The surface at stake is a shallow, mixed one: a greasy patch on a strand sheet, bordered by a helix and strand edges rich in arginine. It belongs to a WYL domain-containing protein from Pseudomonadota, and the binder covering it is a nanobody, a single antibody domain that makes contact mainly through three loops, CDR1, CDR2 and CDR3. Every structure and every binding outcome described here is computed; nothing has been measured at the bench.

Target sequence: MGQDHLRLAIRLERRLYLHYRDAGGRVSQRVVWPFALVYFEQARVLMAWCEQRGDFRNFRADRIAQAELQEDRYPRRRRALLQALRRTRDDAGHSLLPETDSIDR

Starting binder sequence: EVKLVESGGGLVQPGGSLRLSCAASGSLLDFFIVGWYRQTPGKQRDLVADIIILFNPNYGDSVKGRFTISRDNTKNTVYLQMNSLKPEDTAVYYCYGRLDSDYHYWGQGTQVTVSS

Here is the predicted structure of the unmutated complex.
């Protein structure tokens, strides 16, 4: 049932409004641009760009309390999001380098 | 409350092998990126390998062909198989996990020493 909304948002390239409870128990509302739903034995994972974070993020489908398909299409094609993700990985490895300043601070 | 705990480091002769493990206290599938970095004294941490769902593993140039990253989602564990070890691989190896740009996690590090 809710899986149909996830798949539809991906197929139609539409924004999805999520009520989400993360691993730390934090509840949030987000607008995302979903581009893939990946199935594992123990979980389904929605991959999307998160507008609030300005970044890609995984969402466990079992932690989505509510998913509302929006009327607006997101401003990128799915293929372009996948290409951006691939480029981010290729270029951003150093920008994601761990900092010792969490220890220093 | 997510924790990443490395194990498997140690002293090994050149040409030897080691397998590092990183156990996550929560679900490994929560992380957008999981992987390994290493740091030698006086240098920044360098990417060793990472995994993003949907993509083949990514490796640093100096370890391609010698190291293999893998994950076991049922055990919530990430592995780094290190073969043909060189003295240049001597470093503290850190497990890394990223939910997004604001939420990233580091293990405590495990020492790998490659020496005669």
């Amino acid at each position: 049932m809710g899986q149909d909304h996830l798949r539809l948002a991906i197929r139609l390239e539409r924004r999805l409004y999520l009520h989400y409870r993360d691993a730390g128990g934090r509840v949030s509302q987000r607008v995302v641009w979903p581009f893939a739903l990946v199935y594992f034995e123990q979980a389904r994972v929605l991959m999307a760009w998160c507008e609030q974070r300005g970044d890609f993020r995984n969402f466990r489908a079992d932690r989505i309390a509510q998913a509302e398909l929006q009327e607006d299409r997101y401003p990128r094609r799915r293929r372009a999001l996948l290409q951006a993700l691939r480029r981010t990985r290729d270029d951003a490895g150093h920008s994601l380098l761990p900092e010792t300043d969490s220890i220093d601070r | 409350e997510v924790k990443l705990v490395e194990s498997g480091g140690g002293l090994v002769q050149p040409g030897g092998s080691l397998r590092l493990s990183c156990a996550a206290s929560g679900s490994l599938l929560d992380f957008f990126i999981v992987g390994w970095y290493r740091q030698t004294p006086g240098k920044q941490r360098d990417l060793v390998a990472d995994i993003i769902i949907l993509f083949n593993p990514n490796y640093g140039d100096s370890v391609k062909g010698r190291f293999t990253i893998s994950r076991d989602n049922t055990k919530n564990t990430v592995y780094l198989q290190m073969n043909s070890l060189k003295p240049e691989d001597t470093a503290v190896y850190y497990c890394y996990g990223r939910l997004d740009s604001d939420y990233h996690y580091w293990g405590q590090g495990t020492q790998v020493t490659v020496s005669s």

Residues are numbered sequentially along each chain, so the binder's numbers do not follow an antibody scheme. In the starting model, binder residues Leu29, Ile53 and Leu54 cover the target's greasy patch, made up of Val38, Phe40, Val45 and Met47. CDR2 also reaches the target's helix, where Ile52 and Phe55 pack on Leu85 and Arg89, and Asp50 forms a salt bridge with Arg89. CDR3 brings acidic residues, Asp100 and Asp102, to the target's Arg53, while binder Arg98 pairs with the target's Asp55.

## Step 1: S101K + H104Q

Both edits fall in CDR3. Ser101 packs on the target's Asp55 and hydrogen-bonds to it through its own backbone. His104 has no lasting contact with the target.

Relative to the starting design, S101K + H104Q is predicted to bind better. Lys101 keeps the backbone hydrogen bond to Asp55 and packs on Gly54 as well, Gln104 lightly grazes Ala92 and Gly93, and the whole pose shifts. A positive lysine beside a negative aspartate is a plausible reason, though the edits are not separated. Both carry forward in the current lead.

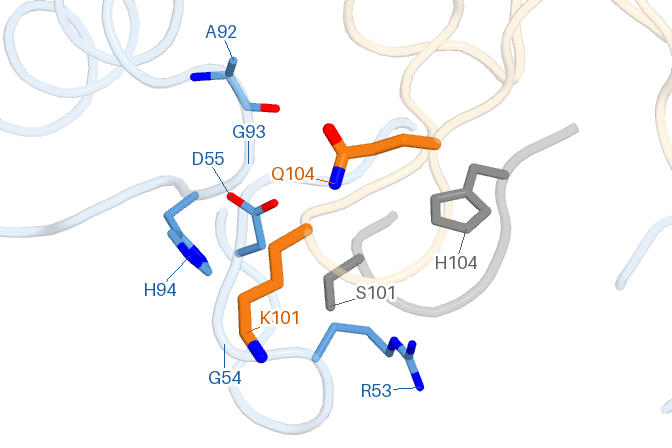
S101K + H104Q near target residues Arg53, Gly54, Asp55, Ala92, Gly93 and His94, with the old side chains in gray, the new ones in orange and the target's residues in blue. In every panel, a dashed line is a polar contact in that particular model; some don't hold up in repeat predictions, and the text doesn't count them.

## Step 2: I53P

Ile53, in CDR2, packs on the target's Val38, Phe40 and Met47, in the middle of the greasy patch.

The predicted binding outcome for I53P, with the current lead as the point of comparison, is a wash. Pro53 packs on the same target residues, and binder Leu29 picks up a contact with Arg60. Both side chains are compact and nonpolar, which probably explains why the patch accepts either. The current lead keeps Ile53.

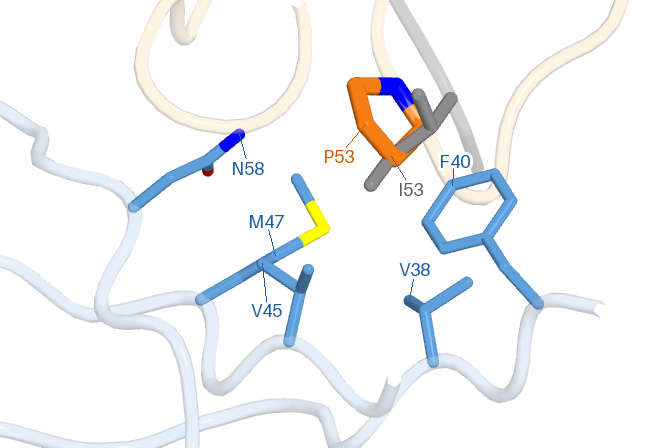
I53P beside target residues Val38, Phe40, Val45, Met47 and Asn58.

## Step 3: I52E + D100W

Ile52, in CDR2, packs on the target's Leu85 and Arg89. Asp100, in CDR3, forms salt bridges with Arg53 and Arg57 and also packs on Asp55.

Engagement of the target by the I52E + D100W variant is predicted to wane, and by a wide margin. The model no longer settles on a pose it can trust, so there are no new contacts to read. Tryptophan cannot replace the negative charge of Asp100 between two arginines, which may be part of the trouble, but I52E could be to blame as well. Neither edit is kept.

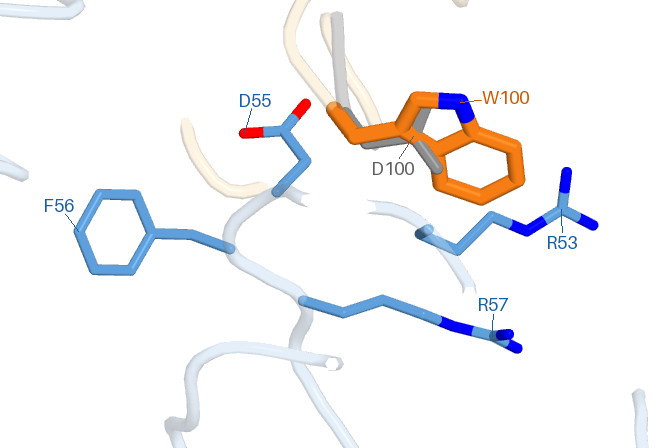
D100W near target residues Arg53, Asp55, Phe56 and Arg57.

## Step 4: L29R

Leu29, in CDR1, packs on the target's Phe40 and Val45, and its backbone hydrogen-bonds to the target's Asn58.

It seems that the L29R variant would bind the target far less strongly than the current lead, by the model's estimate. Again the prediction yields no dependable placement. The likely reason is that a long, charged arginine is a poor substitute for leucine against greasy Phe40 and Val45. Leu29 stays.

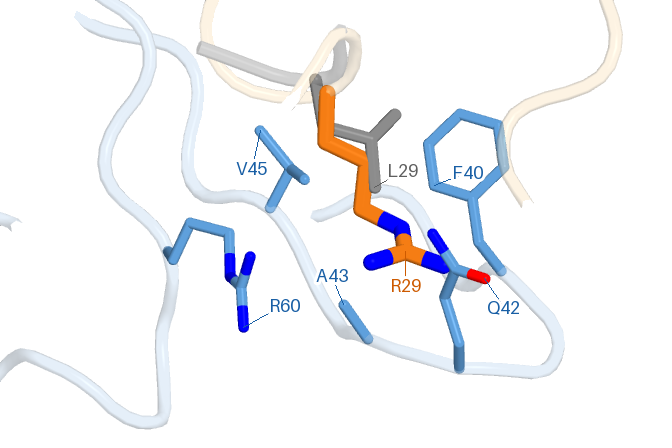
L29R, laid onto the earlier design's pose, near target residues Phe40, Gln42, Ala43, Val45 and Arg60.

## Step 5: S27K + D100E

Ser27, in CDR1, hydrogen-bonds to the target's Arg60. Asp100 holds the target's Arg53 and Arg57 through salt bridges, as before.

Relative to the current lead, S27K + D100E is predicted to bind worse. Glu100 keeps both salt bridges, but Lys27 gives up the bond to Arg60 for a slight touch on Ala23. Binder Phe32 also moves, leaving Met47, Arg57 and Asn58 for Asp55 and Thr88. Placing a positive lysine near Arg60 may be unfavorable, yet the longer Glu100 could also contribute. The lead is unchanged.

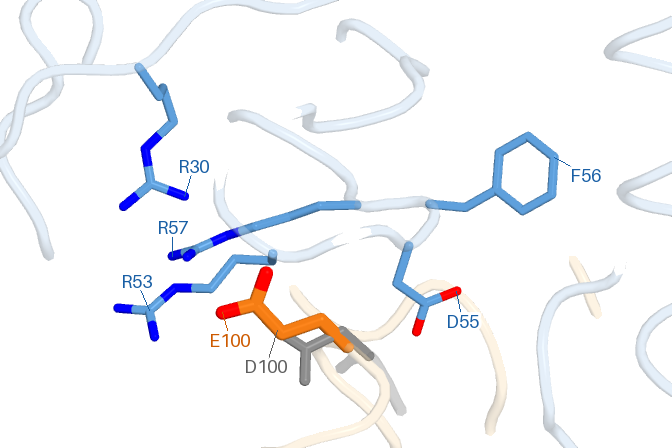
D100E near target residues Arg30, Arg53, Asp55, Phe56 and Arg57.

## Step 6: D100K

Here Asp100 is edited alone. Its salt bridges to the target's Arg53 and Arg57 are the contacts at stake.

The predicted binding outcome for D100K, with the current lead as the point of comparison, is a loss, and a large one. Lys100 still packs on Arg53, but now sets like charge against like. The pose shifts, and CDR1 loses Ser27's bond to Arg60 and Asp30's salt bridge with Arg63. Charge repulsion is the probable cause. Asp100 remains in the lead.

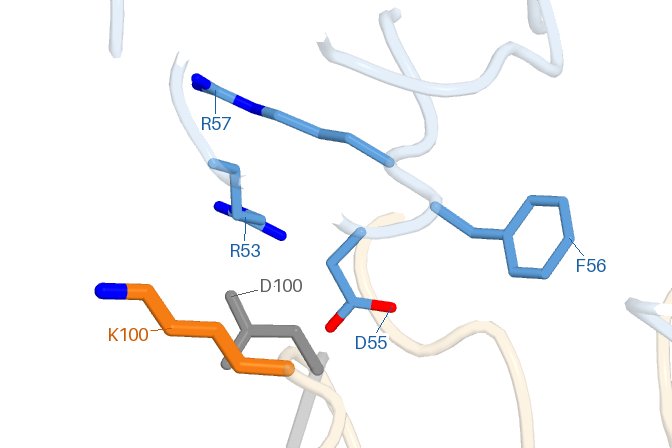
D100K near target residues Arg53, Asp55, Phe56 and Arg57.

## Step 7: I53P + L99M

The proline edit returns with a partner. Ile53 packs on the target's Val38, Phe40 and Met47; Leu99, in CDR3, makes only light contact with Phe56 and Arg57.

Engagement of the target by the I53P + L99M variant is predicted to intensify. Pro53 keeps the contacts of Ile53, and Met99 touches the same residues as lightly as Leu99 did. Leu29 gains Arg60, while Phe32 swaps Met47, Arg57 and Asn58 for Asp55 and Thr88. These contacts do not clearly explain the gain. I53P alone was a wash, so L99M or the pairing may matter, but L99M is never tested alone. Both edits join the current lead.

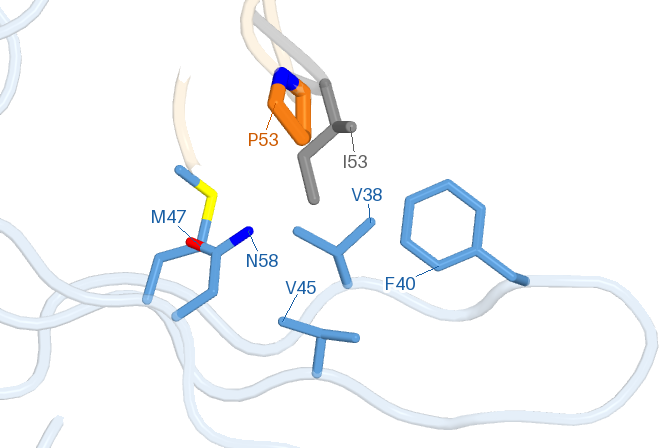
I53P beside target residues Val38, Phe40, Val45, Met47 and Asn58.

## Step 8: F55M + K101Y

Phe55, in CDR2, packs on the target's Leu85 and Arg86. Lys101 packs on Gly54 and Asp55, with a backbone hydrogen bond to Asp55.

It seems that the F55M + K101Y variant would bind the target far less strongly than the current lead, as computed. The modelled complex loses any reliable arrangement. Tyrosine lacks the positive charge that lysine holds near Asp55, a possible reason, but the loss of Phe55's aromatic ring is just as open to suspicion. Phe55 and Lys101 both stay.

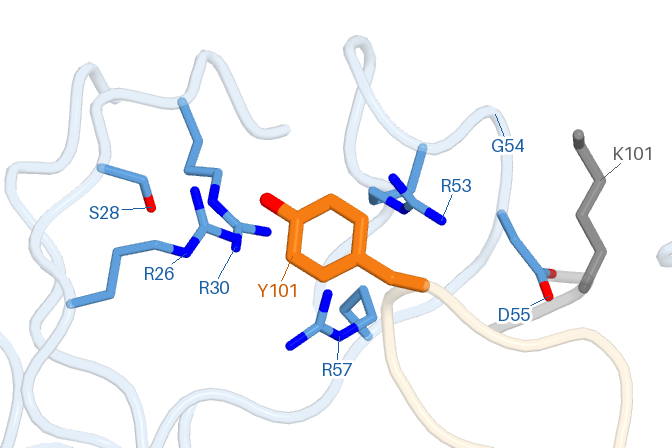
K101Y, laid onto the earlier design's pose, near target residues Arg26, Ser28, Arg30, Arg53, Gly54, Asp55 and Arg57.

## Step 9: Y103N

Tyr103, late in CDR3, packs on the target's Arg53.

Relative to the current lead, Y103N is predicted to bind about the same. Asn103 only grazes Arg53, and Phe32 shifts from Asp55 and Thr88 toward Phe35, Met47 and Arg57. The binder's acidic residues probably do more to hold Arg53 than the tyrosine ring does, so trimming the ring costs little in the model. The lead retains Tyr103.

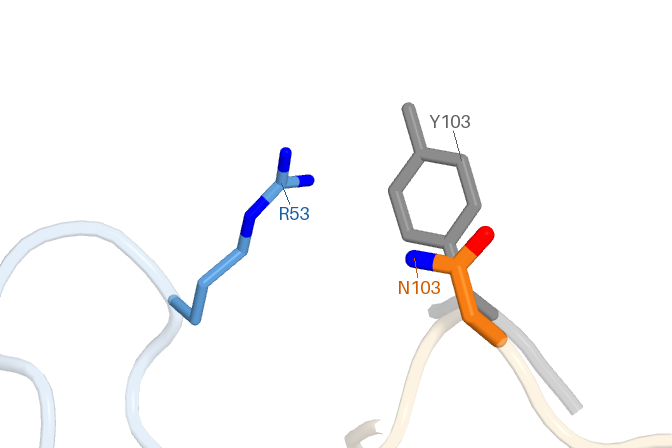
Y103N beside target residue Arg53.

## Step 10: F32W

Phe32, in CDR1, packs on the target's Asp55, Phe56, Leu85 and Thr88, where the strand edge meets the helix.

The predicted binding outcome for F32W, with the current lead as the point of comparison, is a gain. Trp32 still packs on Phe56, Leu85 and Thr88, and its side chain hydrogen-bonds to the backbone of Phe56. Nearby, binder Ile33 now packs on Arg89, and Tyr37 packs on Gly93 and bonds to its backbone through its side chain. The added polar contacts may help, though the model does not show which one matters. Trp32 enters the current lead.

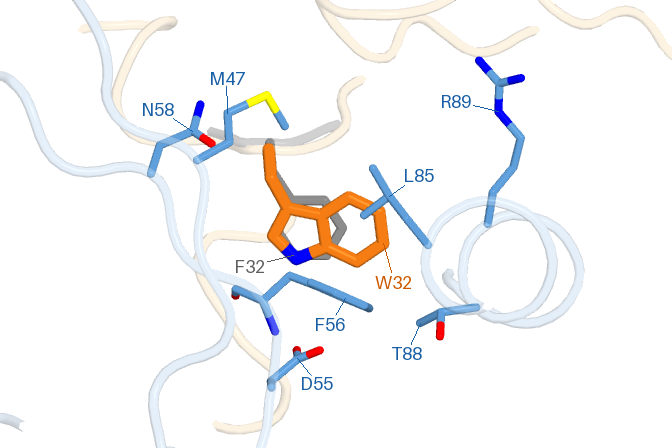
F32W near target residues Met47, Asp55, Phe56, Asn58, Leu85, Thr88 and Arg89.

## Step 11: N58G

The binder's Asn58, at the end of CDR2, packs on the target's Arg89.

Engagement of the target by the N58G variant is predicted to persist unchanged. Gly58 scarcely meets Arg89, and Leu29 loses its contact with Arg60. Arg89 also faces the negative charge of binder Asp50, which probably makes the asparagine's packing dispensable. The lead keeps Asn58.

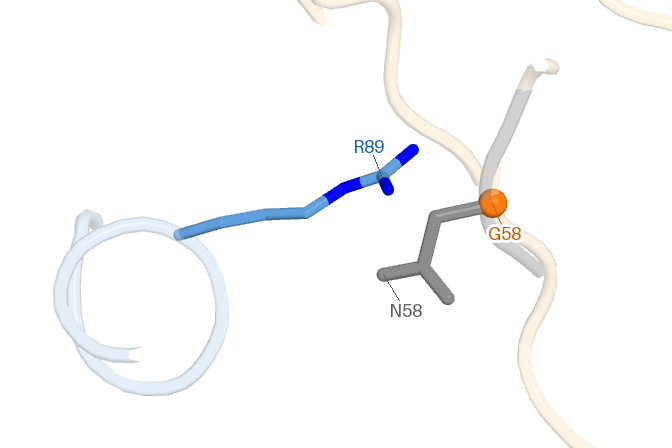
N58G beside target residue Arg89.

## Step 12: D30G + L54M

Asp30, in CDR1, forms a salt bridge with the target's Arg63. Leu54, in CDR2, packs on Phe35, Ala36, Val38 and Met47.

It seems that the D30G + L54M variant would bind the target far less strongly than the current lead, again as a prediction. Gly30 has little more than a brush with the target's Asn58. Met54 keeps Phe35, Ala36 and Met47, loses Val38 and reaches Leu82. Glycine has no side chain to fill the place of Asp30, which may contribute, but the contacts do not account for so large a drop, and the edits are not separated. Neither is adopted.

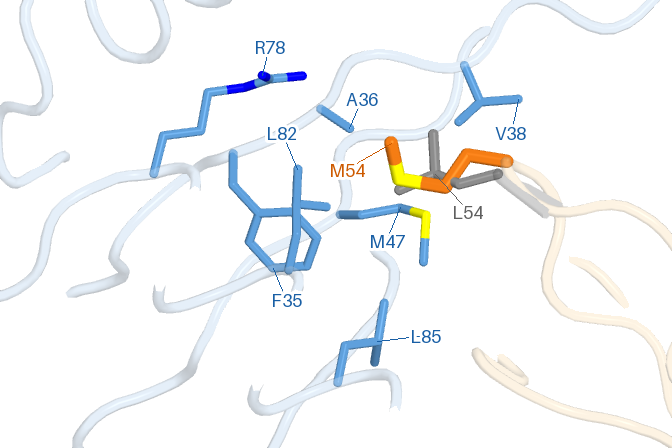
L54M near target residues Phe35, Ala36, Val38, Met47, Arg78, Leu82 and Leu85.

## Step 13: L54F

Now Leu54 changes alone, from the same packing against the target's Phe35, Ala36, Val38 and Met47.

Relative to the current lead, L54F is predicted to bind worse. Phe54 packs on Ala36 and Leu82 but gives up Phe35, Val38 and Met47. The bulkier ring probably fits this spot less well than leucine, despite being just as greasy. Leu54 stays.

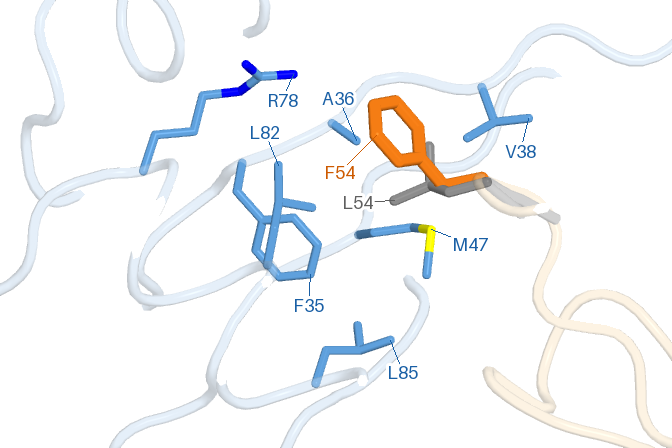
L54F near target residues Phe35, Ala36, Val38, Met47, Arg78, Leu82 and Leu85.

## Step 14: W32P

Trp32 packs on the target's Phe56, Leu85 and Thr88, and its side chain hydrogen-bonds to the backbone of Phe56.

The predicted binding outcome for W32P, with the current lead as the point of comparison, is a wash. Pro32 packs on Arg57 and Asn58 instead. Ile33 and Arg98 gain Thr88, and Phe55 gains Leu82, while Tyr37 loses Gly93 and Leu54 loses Phe35. Gains and losses among the neighbors may roughly cancel. Trp32 remains in the lead.

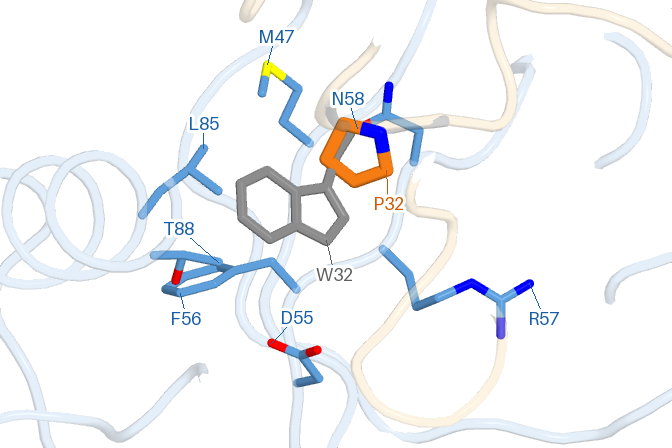
W32P near target residues Met47, Asp55, Phe56, Arg57, Asn58, Leu85 and Thr88.

## Step 15: W32T

The same tryptophan is edited again, with the same packing and the same bond to Phe56's backbone at stake.

Engagement of the target by the W32T variant is predicted to intensify. Thr32 packs on Phe56 and Arg57. Ile33 gains Thr88, and Phe55 trades Leu85 for Leu82, while binder Tyr96 and Trp106 lose Gly93. The contact changes do not plainly explain the gain, and tryptophan's hydrogen bond is evidently not essential in the model. A small side chain with some polarity may simply suit this mixed spot. Thr32 replaces Trp32 in the current lead.

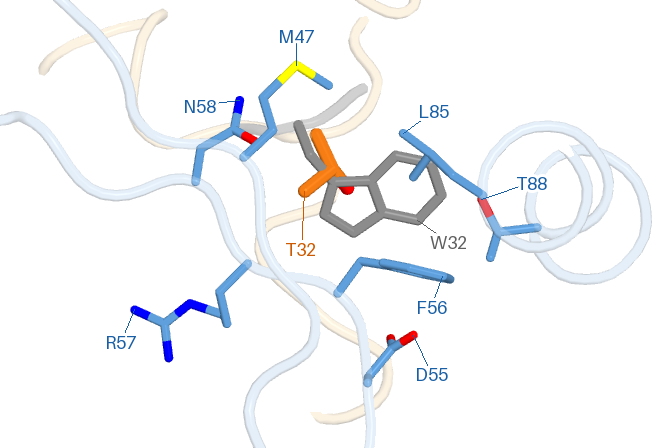
W32T near target residues Met47, Asp55, Phe56, Arg57, Asn58, Leu85 and Thr88.

## Step 16: D30V + N56D

Asp30 forms its salt bridge with the target's Arg63. Asn56, in CDR2, has no lasting contact.

It seems that the D30V + N56D variant would bind the target more strongly than the current lead, according to the model. Val30 packs on Arg60, and Asp56 makes a backbone hydrogen bond to Arg89. The side chains of Tyr37 and Tyr96 now bond to the backbones of Ala92 and Gly93, respectively. In exchange, Leu29 loses its backbone bond to Asn58, and Lys101 its packing on Gly54. Negative charge near Arg89 may favor Asp56, but the edits' shares cannot be divided. Both carry forward.

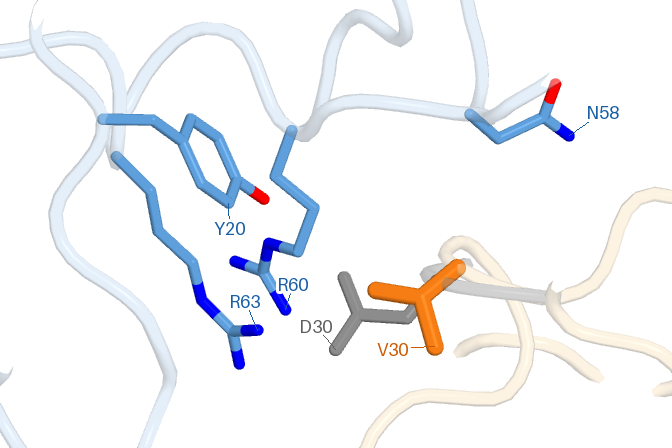
D30V near target residues Tyr20, Asn58, Arg60 and Arg63.

## Step 17: D56E + Y96W

Asp56 holds the target's Arg89 through a backbone hydrogen bond. Tyr96, in CDR3, packs on Ala92 and Gly93, and its side chain bonds to Gly93's backbone.

Relative to the current lead, D56E + Y96W is predicted to bind far worse. The pose shifts: Glu56 packs on Arg87 and makes a backbone bond to Arg76, and Trp96 finds no stable contact. Tyr37, Met99 and Lys101 also lose contacts. Tryptophan's greater bulk may not fit beside the Ala92–Gly93 loop, but D56E could share the blame. Asp56 and Tyr96 stay.

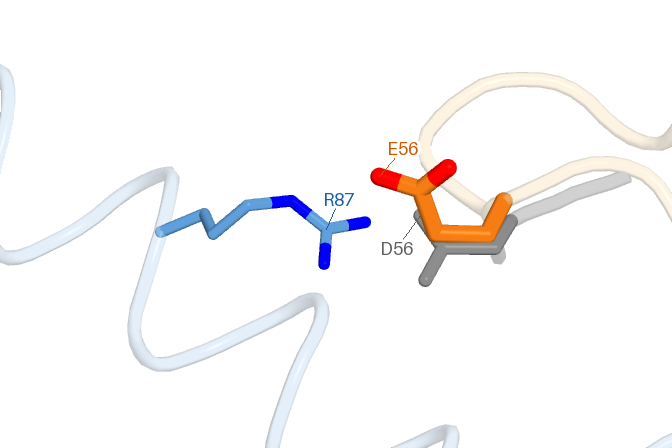
D56E beside target residue Arg87, with the old binder laid onto the new pose.

## Step 18: I52R + P57Y

Ile52 packs on the target's Leu85 and Arg89. Pro57, also in CDR2, only skims Arg89.

The predicted binding outcome for I52R + P57Y, with the current lead as the point of comparison, is a loss, again a large one. No trustworthy pose emerges. Arginine at position 52 would bring positive charge toward Arg89, a likely problem, though P57Y is not ruled out. The lead stands as it was.

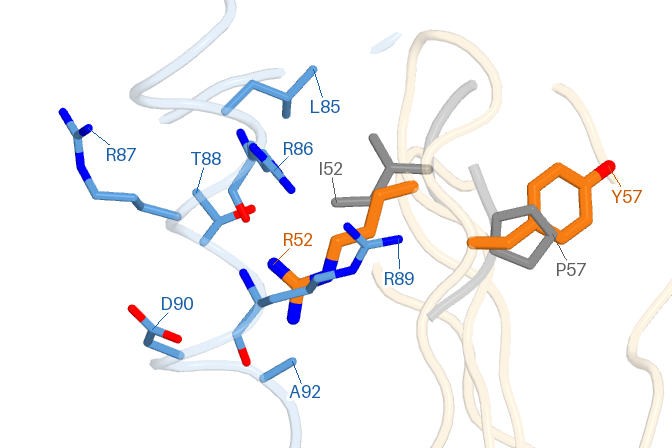
I52R + P57Y, laid onto the earlier design's pose, near target residues Leu85, Arg86, Arg87, Thr88, Arg89, Asp90 and Ala92.

## The final design

The best design overall is the lead from step 16. It carries D30V, F32T, I53P, N56D, L99M, S101K and H104Q, and is predicted to bind far better than the starting design, with a confidently modelled interface.

Final binder sequence: EVKLVESGGGLVQPGGSLRLSCAASGSLLVFTIVGWYRQTPGKQRDLVADIIPLFDPNYGDSVKGRFTISRDNTKNTVYLQMNSLKPEDTAVYYCYGRMDKDYQYWGQGTQVTVSS

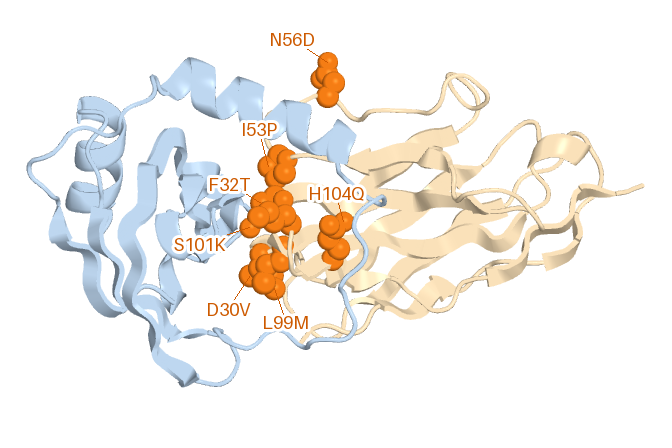
The whole final complex, with the target in pale blue, the binder in pale orange and the side chains that differ from the start as orange spheres.

## What this target wants from a binder

The predictions favor a greasy center with acidic contacts around it. Leu29 and Leu54 should stay compact and nonpolar: arginine at 29 and phenylalanine at 54 both cost predicted binding. Position 53 accepts isoleucine or proline. Ile52 is best left alone, since both pairs that put a charge there fail in the model, although neither isolates it.

Position 100 wants aspartate, facing the target's Arg53 and Arg57. Lysine there is clearly unfavorable in the predictions; glutamate and tryptophan also appear in losing variants, but alongside other edits. Lys101 suits the neighborhood of the target's Asp55, with the same caution about paired edits.

Position 32 favors threonine over tryptophan, and tryptophan over phenylalanine, with proline about level with tryptophan. Val30 and Asp56 are favored as a pair, and Met99 only together with Pro53. Tyr96 appears worth keeping beside the Ala92–Gly93 loop, though its only test came paired with D56E, while Tyr103 and Asn58 can be trimmed at little predicted cost.

Above all, the predictions favor avoiding positive charge close to the target's arginines and charge against its greasy patch, and they give no support to assuming that a larger side chain will fill a spot better.